# Mutations in a minibinder directed at a PAAR domain-containing protein

The target is a PAAR domain-containing protein from Burkholderiaceae.

Target sequence: MRDAQGRDMVRLGDVTDHGGKVIEATAELKHMGIAVSLDGHGVMCPKCGGVFPLLASGPRTHRGRRVGYHGDKAGCGATVIGT

Starting minibinder: MSKKKKIRLTVAFQDKDGDPEFVDGEFDANDSEKTIEKKVEEFLKENLSPDDVKAIIVAVTSSDKEKVLFIYKIFKKFLAGKGIKFKFFFRKND

Folding the sequences together gives this model.
């Protein structure tokens, strides 16, 4: 599912431009069979040496948490590539 | 609706020469500690070559804090004396 600009939702396993990976998502919301990530969900970044929160932009929410979309940042500054 | 509780494990490791690589594991939190230990050790043996690895980042996603602490101890035991640094992160399941 995409937002109004055609951006794909961030899902479990999506990569970042730092070589990181989205490692957390909710099983309650799936897009094409893969769990969708929400604001605060973990993004593992070996380059930055840790796990950092997804800074989800919305506009969609799930139980009051913004859904992540392609181009959203992780707390370390990485850009998440939604597909 | 699921009757199973999942423990998701993601390990990122860097060898001497490359970009980080990721491996994922999934375990049933309802399994006994003996079963979980066996499965985690098999996961580690299949996916980790200690001679080539400098650093490991581990994230475990689960609602079962006790089982996460148990898994942390397995990683600590497995990596002890191998000279491998690791960081361990617990991610609470939604």
């Amino acid at each position: 599912m995409r937002d109004a600009q055609g951006r794909d939702m961030v899902r479990l396993g999506d990569v970042t431009d730092h070589g990181g990976k989205v490692i957390e998502a909710t099983a309650e919301l799936k897009h094409m069979g893969i769990a969708v990530s929400l604001d605060g969900h973990g993004v593992m970044c070996p380059k930055c040496g840790g796990v950092f929160p997804l800074l989800a932009s919305g506009p969609r929410t799930h139980r009051g948490r913004r859904v992540g979309y392609h181009g959203d940042k992780a707390g370390c500054g990485a850009t998440v590539i939604g597909t | 609706m699921s009757k199973k509780k999942k423990i998701r494990l993601t390990v990122a490791f860097q060898d001497k020469d490359g970009d980080p690589e990721f491996v994922d594991g999934e375990f049933d939190a309802n399994d006994s500690e003996k079963t979980i230990e066996k499965k985690v050790e098999e996961f580690l043996k299949e996916n980790l070559s200690p001679d080539d690895v400098k650093a490991i980042i581990v994230a475990v996603t689960s609602s079962d804090k006790e089982k996460v602490l148990f898994i942390y101890k397995i990683f600590k035991k497995f990596l002890a004396g191998k000279g491998i640094k690791f960081k361990f992160f617990f991610r609470k399941n939604d």

All structures are computed, and every effect on binding is a prediction drawn from the modelled interface rather than a measurement.

## Binder strand 3 and the C-terminus

Should p.Ile57Met be adopted, the target is predicted to be held more tightly. On the binder's third strand, Ile57 lies against target Met44, Pro46 and Gly49. Methionine keeps these contacts and also reaches target Gly50. Glycines leave the backbone exposed, and a longer, unbranched side chain can plausibly settle along such a surface more easily than isoleucine. This candidate becomes the current lead.

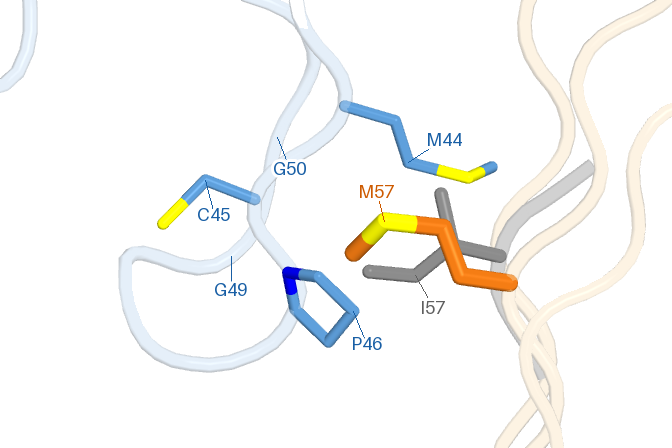
Binder p.Ile57Met beside target Met44, Pro46, Gly49 and Gly50, with the old side chain in gray, the new one in orange and target residues in blue. Each close-up shows one of several predicted models, with close polar atoms joined by dashes; the text goes by what most predictions agree on, which may be fewer bonds.

Predicted binding improves after p.Thr61Val, further along the same strand. Valine replaces threonine's hydroxyl with a methyl group, and both residues only graze target Ile23 and Glu24. Elsewhere, binder Ala59 comes into contact with target Met44, while binder Asp94 loses a hydrogen bond to target His41. The direct contacts explain little, although a more hydrophobic residue may help the strand seat. Val61 joins Met57 in the current lead.

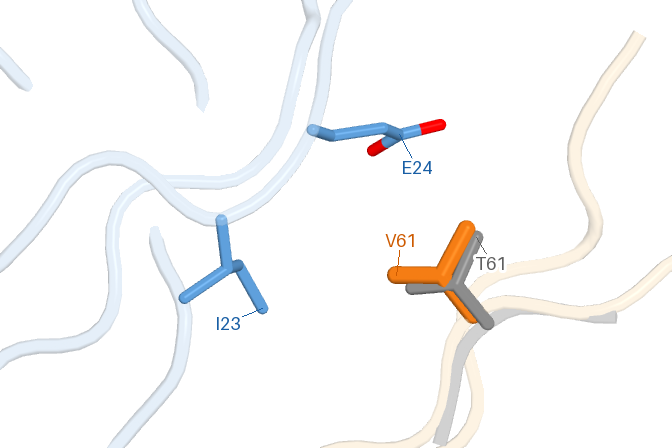
Binder p.Thr61Val with target Ile23 and Glu24.

With p.Asp94Gln, the binder likely ranks alongside the current lead in predicted binding. The C-terminal aspartate forms a salt bridge with target Arg65, whereas the neutral glutamine finds no lasting partner. An ion pair at a mobile, solvent-exposed chain end may be worth little. Asp94 is retained.

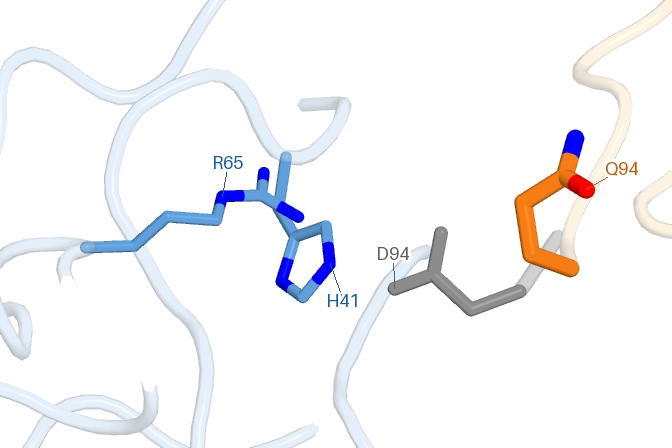
Binder p.Asp94Gln with target His41 and Arg65.

## Binder strands 3 and 4

Modelled binding after the combination of p.Met57Trp, p.Phe89Trp and p.Arg91Ser is much weaker. Of the target residues that Met57 covers, Trp57 touches only Pro46. On the fourth strand, Trp89 keeps target Val51 but exchanges Gly50 for Ile23. Binder Arg91 lies against target Glu24 and Val51, forms a salt bridge with Glu24 and donates a hydrogen bond to the Gly40 backbone; the short serine offers only a hydrogen bond to Glu24. Both added bulk and lost reach could contribute, and their effects cannot be separated. None of the mutations is kept.

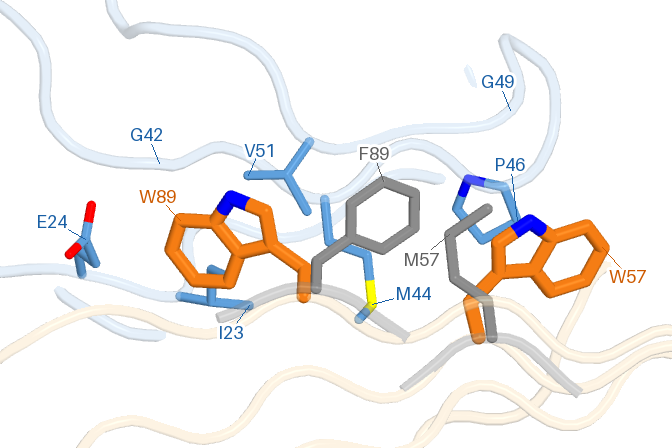
Binder p.Met57Trp and p.Phe89Trp with target residues including Ile23, Met44, Pro46, Gly49 and Val51.

The p.Lys87Arg variant shows essentially unchanged binding in the prediction. From the binder's fourth strand, either side chain donates a hydrogen bond to the backbone of target Gly49. Both are long and positively charged, and the larger guanidinium group finds no additional partner, which probably explains the tie. Lys87 stays.

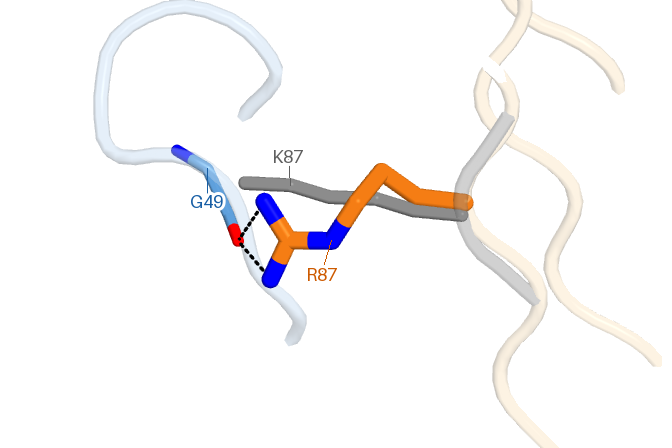
Binder p.Lys87Arg with target Gly49.

For p.Ala59Leu, the model expects binding to fall sharply. Ala59, on the binder's third strand, touches target Met44, and leucine adds target Ile23. However, binder Arg91 loses its contact with target Val51, and binder Asp94 regains its hydrogen bond to target His41 while approaching the like-charged target Glu24. These shifts suggest that leucine is too large for the space and disturbs the surrounding fit, despite its extra hydrophobic contact. The current lead keeps alanine.

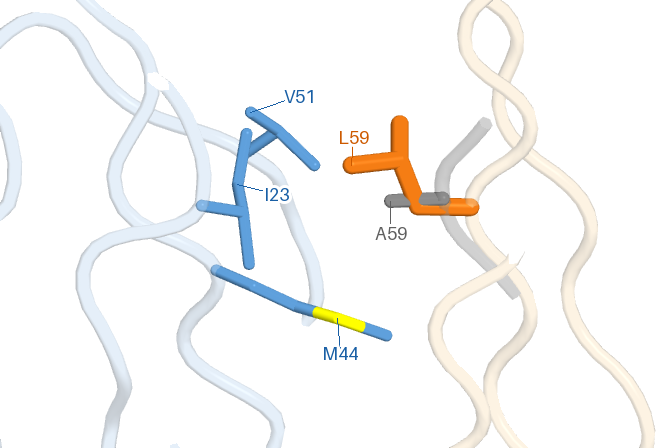
Binder p.Ala59Leu with target Ile23, Met44 and Val51.

Should p.Met57Tyr be adopted, a weaker hold on the target is expected. Tyrosine still lies against target Met44, Pro46 and Gly49 but misses Gly50, and binder Thr10 loses contact with target Met44. A rigid ring seems less able than methionine to follow this surface, in keeping with the reduced coverage by Trp57. The mutation is discarded.

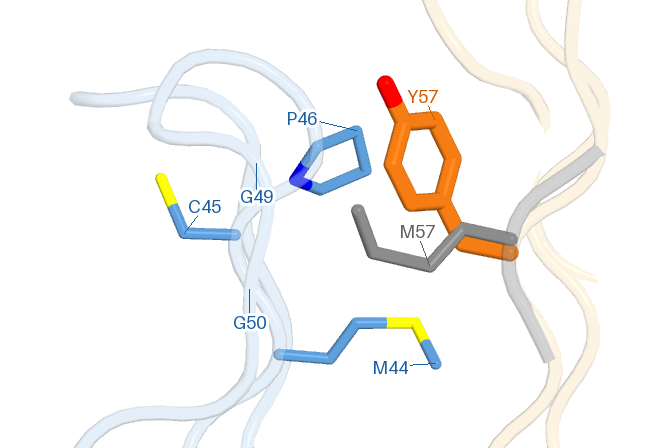
Binder p.Met57Tyr with target Met44, Pro46, Gly49 and Gly50.

## Binder strands 1 to 3

Predicted binding is greatly reduced after p.Thr10Val, p.Phe22Leu and p.Asp24Glu together. On the binder's first strand, Val10 preserves threonine's contacts with target Ile23 and Met44. On the second, Glu24 preserves aspartate's salt bridge with target Lys21. The conspicuous difference is at binder position 22, where phenylalanine spans target Gly19, Gly20, Lys21, Met44 and Pro46, but leucine reaches only Pro46. Loss of the broad, flat ring is the likeliest cause, although this candidate does not isolate it. The current lead stands.

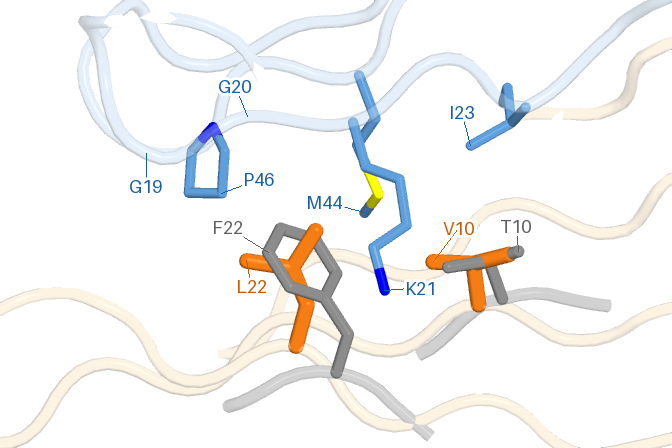
Binder p.Phe22Leu and p.Thr10Val with target Gly19, Gly20, Lys21, Ile23, Met44 and Pro46.

With p.Met57Ser, the binder likely falls below the current lead in predicted affinity. Serine merely brushes target Met44 and Pro46 and reaches neither Gly49 nor Gly50. Binder Lys87 also loses its hydrogen bond to the target Gly49 backbone. Taken with the isoleucine and aromatic variants, this suggests that position 57 needs nonpolar length as well as flexibility. Met57 remains.

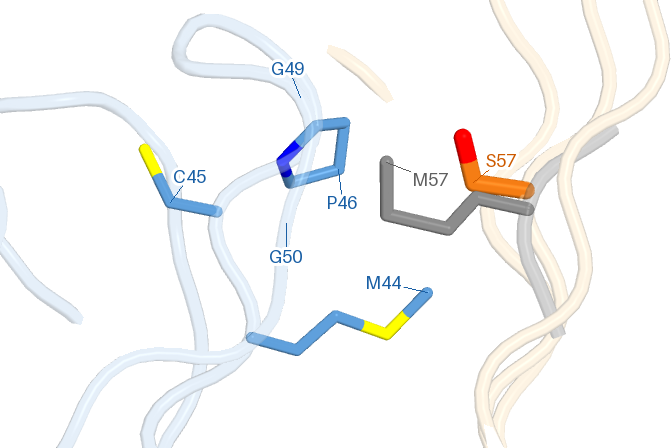
Binder p.Met57Ser with target Met44, Pro46, Gly49 and Gly50.

Computed binding after p.Arg8Asn is about the same. Arg8, on the binder's first strand, rests against target Leu12 and forms a hydrogen bond with the target Ile23 backbone, while the shorter asparagine makes no persistent contact. The lost interactions do not account for the tie; they may barely repay the cost of ordering and desolvating a long, charged side chain. Arg8 is left in place.

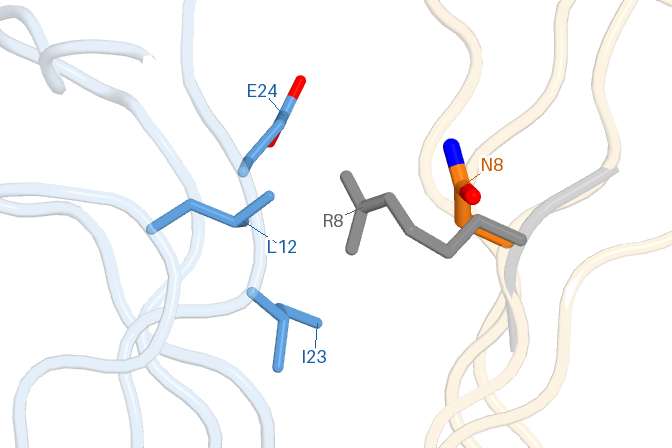
Binder p.Arg8Asn with target Leu12, Ile23 and Glu24.

The p.Phe22Asn variant shows far poorer predicted binding. Phenylalanine covers target Gly19 to Lys21 along with Met44 and Pro46, but with asparagine the binder cannot be placed reliably on the target, so no new contacts can be described. A small polar amide is presumably a poor substitute for a ring lying across exposed backbone and nonpolar side chains. This single mutation points to Phe22 as an anchor, and the phenylalanine is retained.

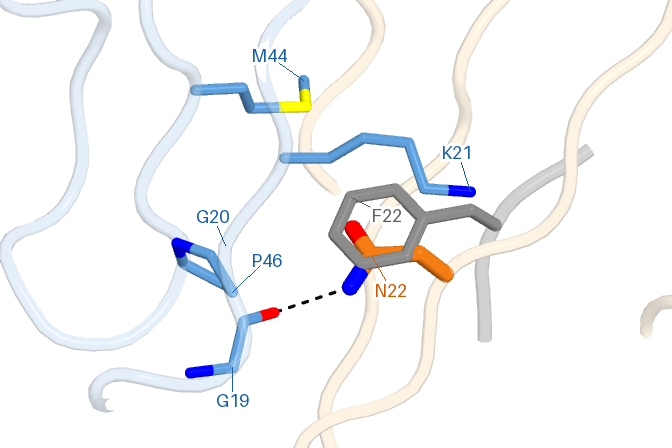
Binder p.Phe22Asn with target Gly19, Gly20, Lys21, Met44 and Pro46.

## Binder strands 1, 2 and 4 and the chain ends

For p.Thr10Val, p.Arg91Lys and p.Asp94Gln combined, the model expects binding to hold roughly steady. Binder Val10 again matches threonine's contacts with target Ile23 and Met44. Lys91 keeps arginine's packing and salt bridge with target Glu24, but gives up target Val51 and the hydrogen bond to Gly40. Gln94 trades the salt bridge with target Arg65 for backbone-mediated hydrogen bonds with target Glu24, His41 and Arg65. Binder Met57 also slips off target Gly50, and binder Lys87 releases target Gly49. Gains and losses may cancel, or these contacts may each matter little. The set is not carried forward.

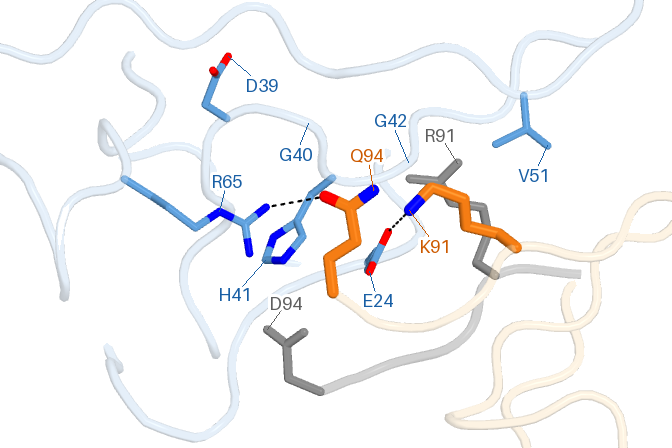
Binder p.Arg91Lys and p.Asp94Gln with target residues including Glu24, Gly40, His41, Val51 and Arg65.

Should p.Lys3Ala, p.Pro20His and p.Lys92Asn be adopted together, the target is expected to be held more tightly. Binder position 3, in the N-terminal loop, has no stable contact with the target before or after. On the fourth strand, Lys92 just grazes target Glu24, and asparagine loses that touch. On the second strand, His20 keeps proline's contact with target Pro46, and additionally lies against target Gly19 and forms a hydrogen bond with its backbone. Histidine provides the visible gain, but replacing a strand proline or removing two positive charges could also matter, so no single mutation earns the credit. All three enter the current lead.

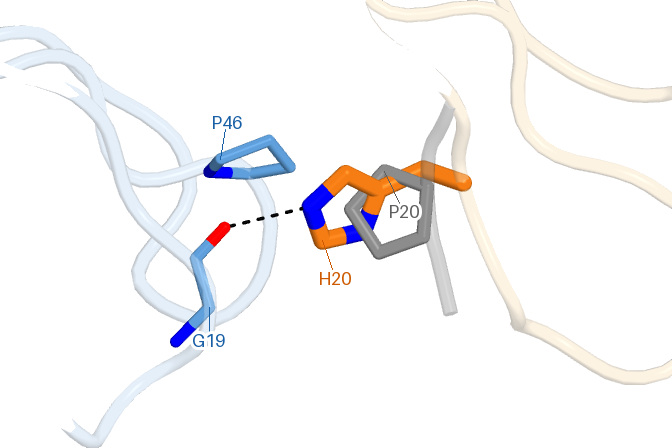
Binder p.Pro20His with target Gly19 and Pro46.

Binding to the target is predicted to drop steeply after p.Phe22Ser. In the current lead, the ring rests on target Gly20, Lys21, Met44 and Pro46; serine replaces all of this with a hydrogen bond to Lys21. Binder His20 also loses its hold on target Gly19. New contacts appear, from binder Ala12 to target Met44 and from binder Asn93 to target Glu24 and the Ala25 backbone, but evidently do not compensate. As with leucine and asparagine, the smaller side chain appears unable to replace the aromatic face. Phe22 is kept.

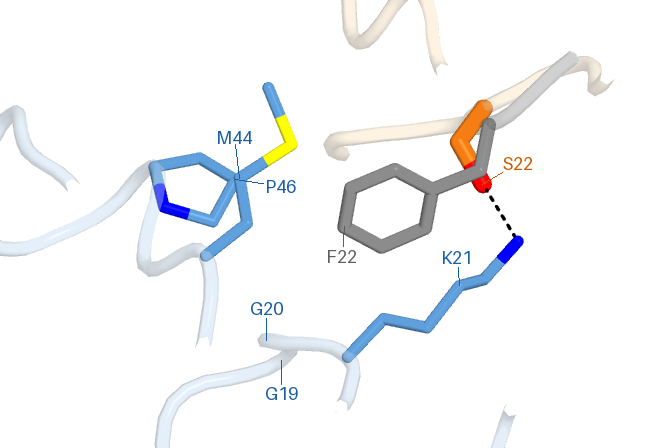
Binder p.Phe22Ser with target Gly19, Gly20, Lys21, Met44 and Pro46.

## The binder sheet, helix 2 and the C-terminus

With p.Ala59Leu, now made in the background containing His20, the binder likely ranks far below the current lead in predicted binding. Leucine again adds target Ile23 to alanine's contact with Met44. Meanwhile binder His20 stops packing against target Gly19, binder Val61 leaves target Glu24, and binder Arg91 loses its hydrogen bond to the target Gly40 backbone. Losses spread over several strands support the inference that bulk here wedges the surfaces out of position. Ala59 remains.

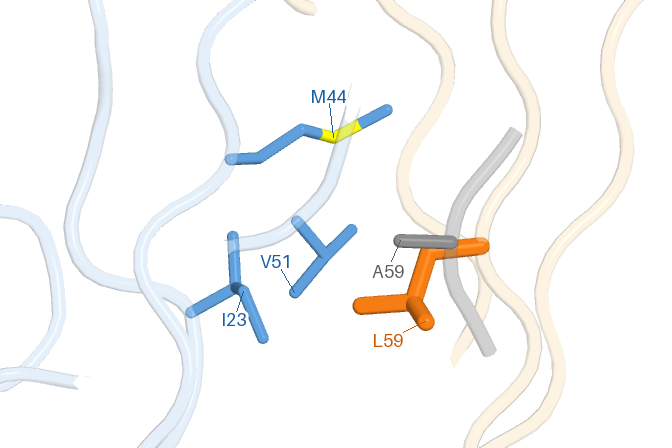
Binder p.Ala59Leu with target Ile23, Met44 and Val51.

Modelled binding after p.Asp94Gln is about the same in this background too. Here neither aspartate nor glutamine maintains a contact with the target. The shifting partners of this residue across candidates suggest a mobile tail that contributes little. The current lead is unchanged.

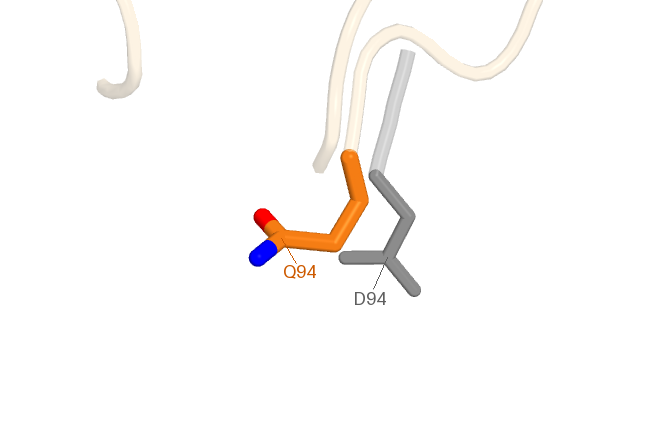
Binder p.Asp94Gln, with no target residue near enough to be drawn.

The p.His20Thr variant shows effectively unchanged predicted binding. Threonine keeps the contact with target Pro46 but loses histidine's packing and hydrogen bond at target Gly19, and binder Val61 loses touch with target Glu24. The Gly19 interactions therefore seem dispensable, which cautions against crediting them for the earlier gain. Both residues cover Pro46 and, unlike proline, have a backbone amide hydrogen, which may be enough. His20 stays.

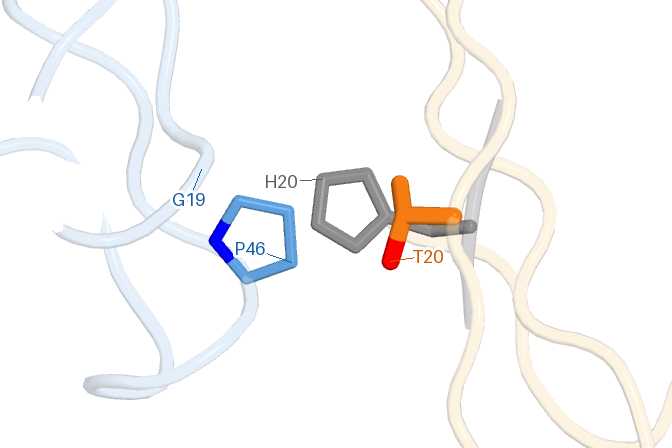
Binder p.His20Thr with target Gly19 and Pro46.

For p.Thr10Val, p.Phe78Ala and p.Asp94Gln together, the model expects binding to fall. Binder Val10 keeps threonine's contacts with target Ile23 and Met44, while positions 78 and 94 have no lasting target contact in either form. Binder Asn93 even gains contacts with target Glu24 and the Ala25 backbone, so the interface does not explain the decline. Because p.Asp94Gln is neutral alone and p.Thr10Val appears in a neutral combination, suspicion falls on p.Phe78Ala in the second helix. Removing that ring may loosen the binder's core, though the mutation is not tested separately. The candidate is set aside.

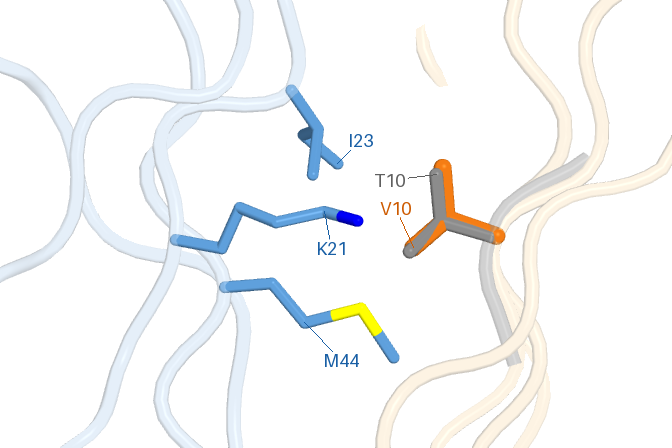
Binder p.Thr10Val with target Lys21, Ile23 and Met44.

## The final design and the target's preferences

The best design carries p.Lys3Ala, p.Pro20His, p.Ile57Met, p.Thr61Val and p.Lys92Asn. Its interface is modelled with confidence, and its predicted binding is far better than that of the starting minibinder.

Final sequence: MSAKKKIRLTVAFQDKDGDHEFVDGEFDANDSEKTIEKKVEEFLKENLSPDDVKAIMVAVVSSDKEKVLFIYKIFKKFLAGKGIKFKFFFRNND

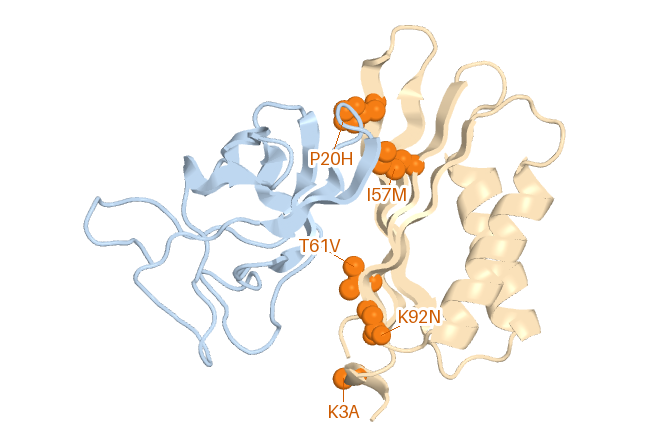
The final complex, with the target in pale blue, the binder in pale orange and side chains that differ from the start as orange spheres.

The predictions favor a binder sheet that fits closely over target Met44, Pro46 and the neighbouring glycine-rich strands. Binder position 22 appears to need a broad aromatic ring, as in phenylalanine. Position 57 prefers the long, flexible, nonpolar methionine, position 59 a side chain as small as alanine, and position 61 valine over threonine. Position 10 seems to accept threonine or valine against target Ile23 and Met44, and position 20 accepts histidine or threonine over Pro46. Binder Phe89 covers target Gly50 and Val51, though it is never varied alone.

Around this patch, the favored designs keep an acid at binder position 24 facing target Lys21, a basic residue at 91 facing target Glu24, and lysine or arginine at 87 near the target Gly49 backbone; the individual value of these pairings is not established. Positions 8 and 94 tolerate the substitutions tried. The predictions argue against shrinking Phe22, placing serine or a large ring at 57, enlarging Ala59 and, less certainly, removing the ring of Phe78 from the binder's helix.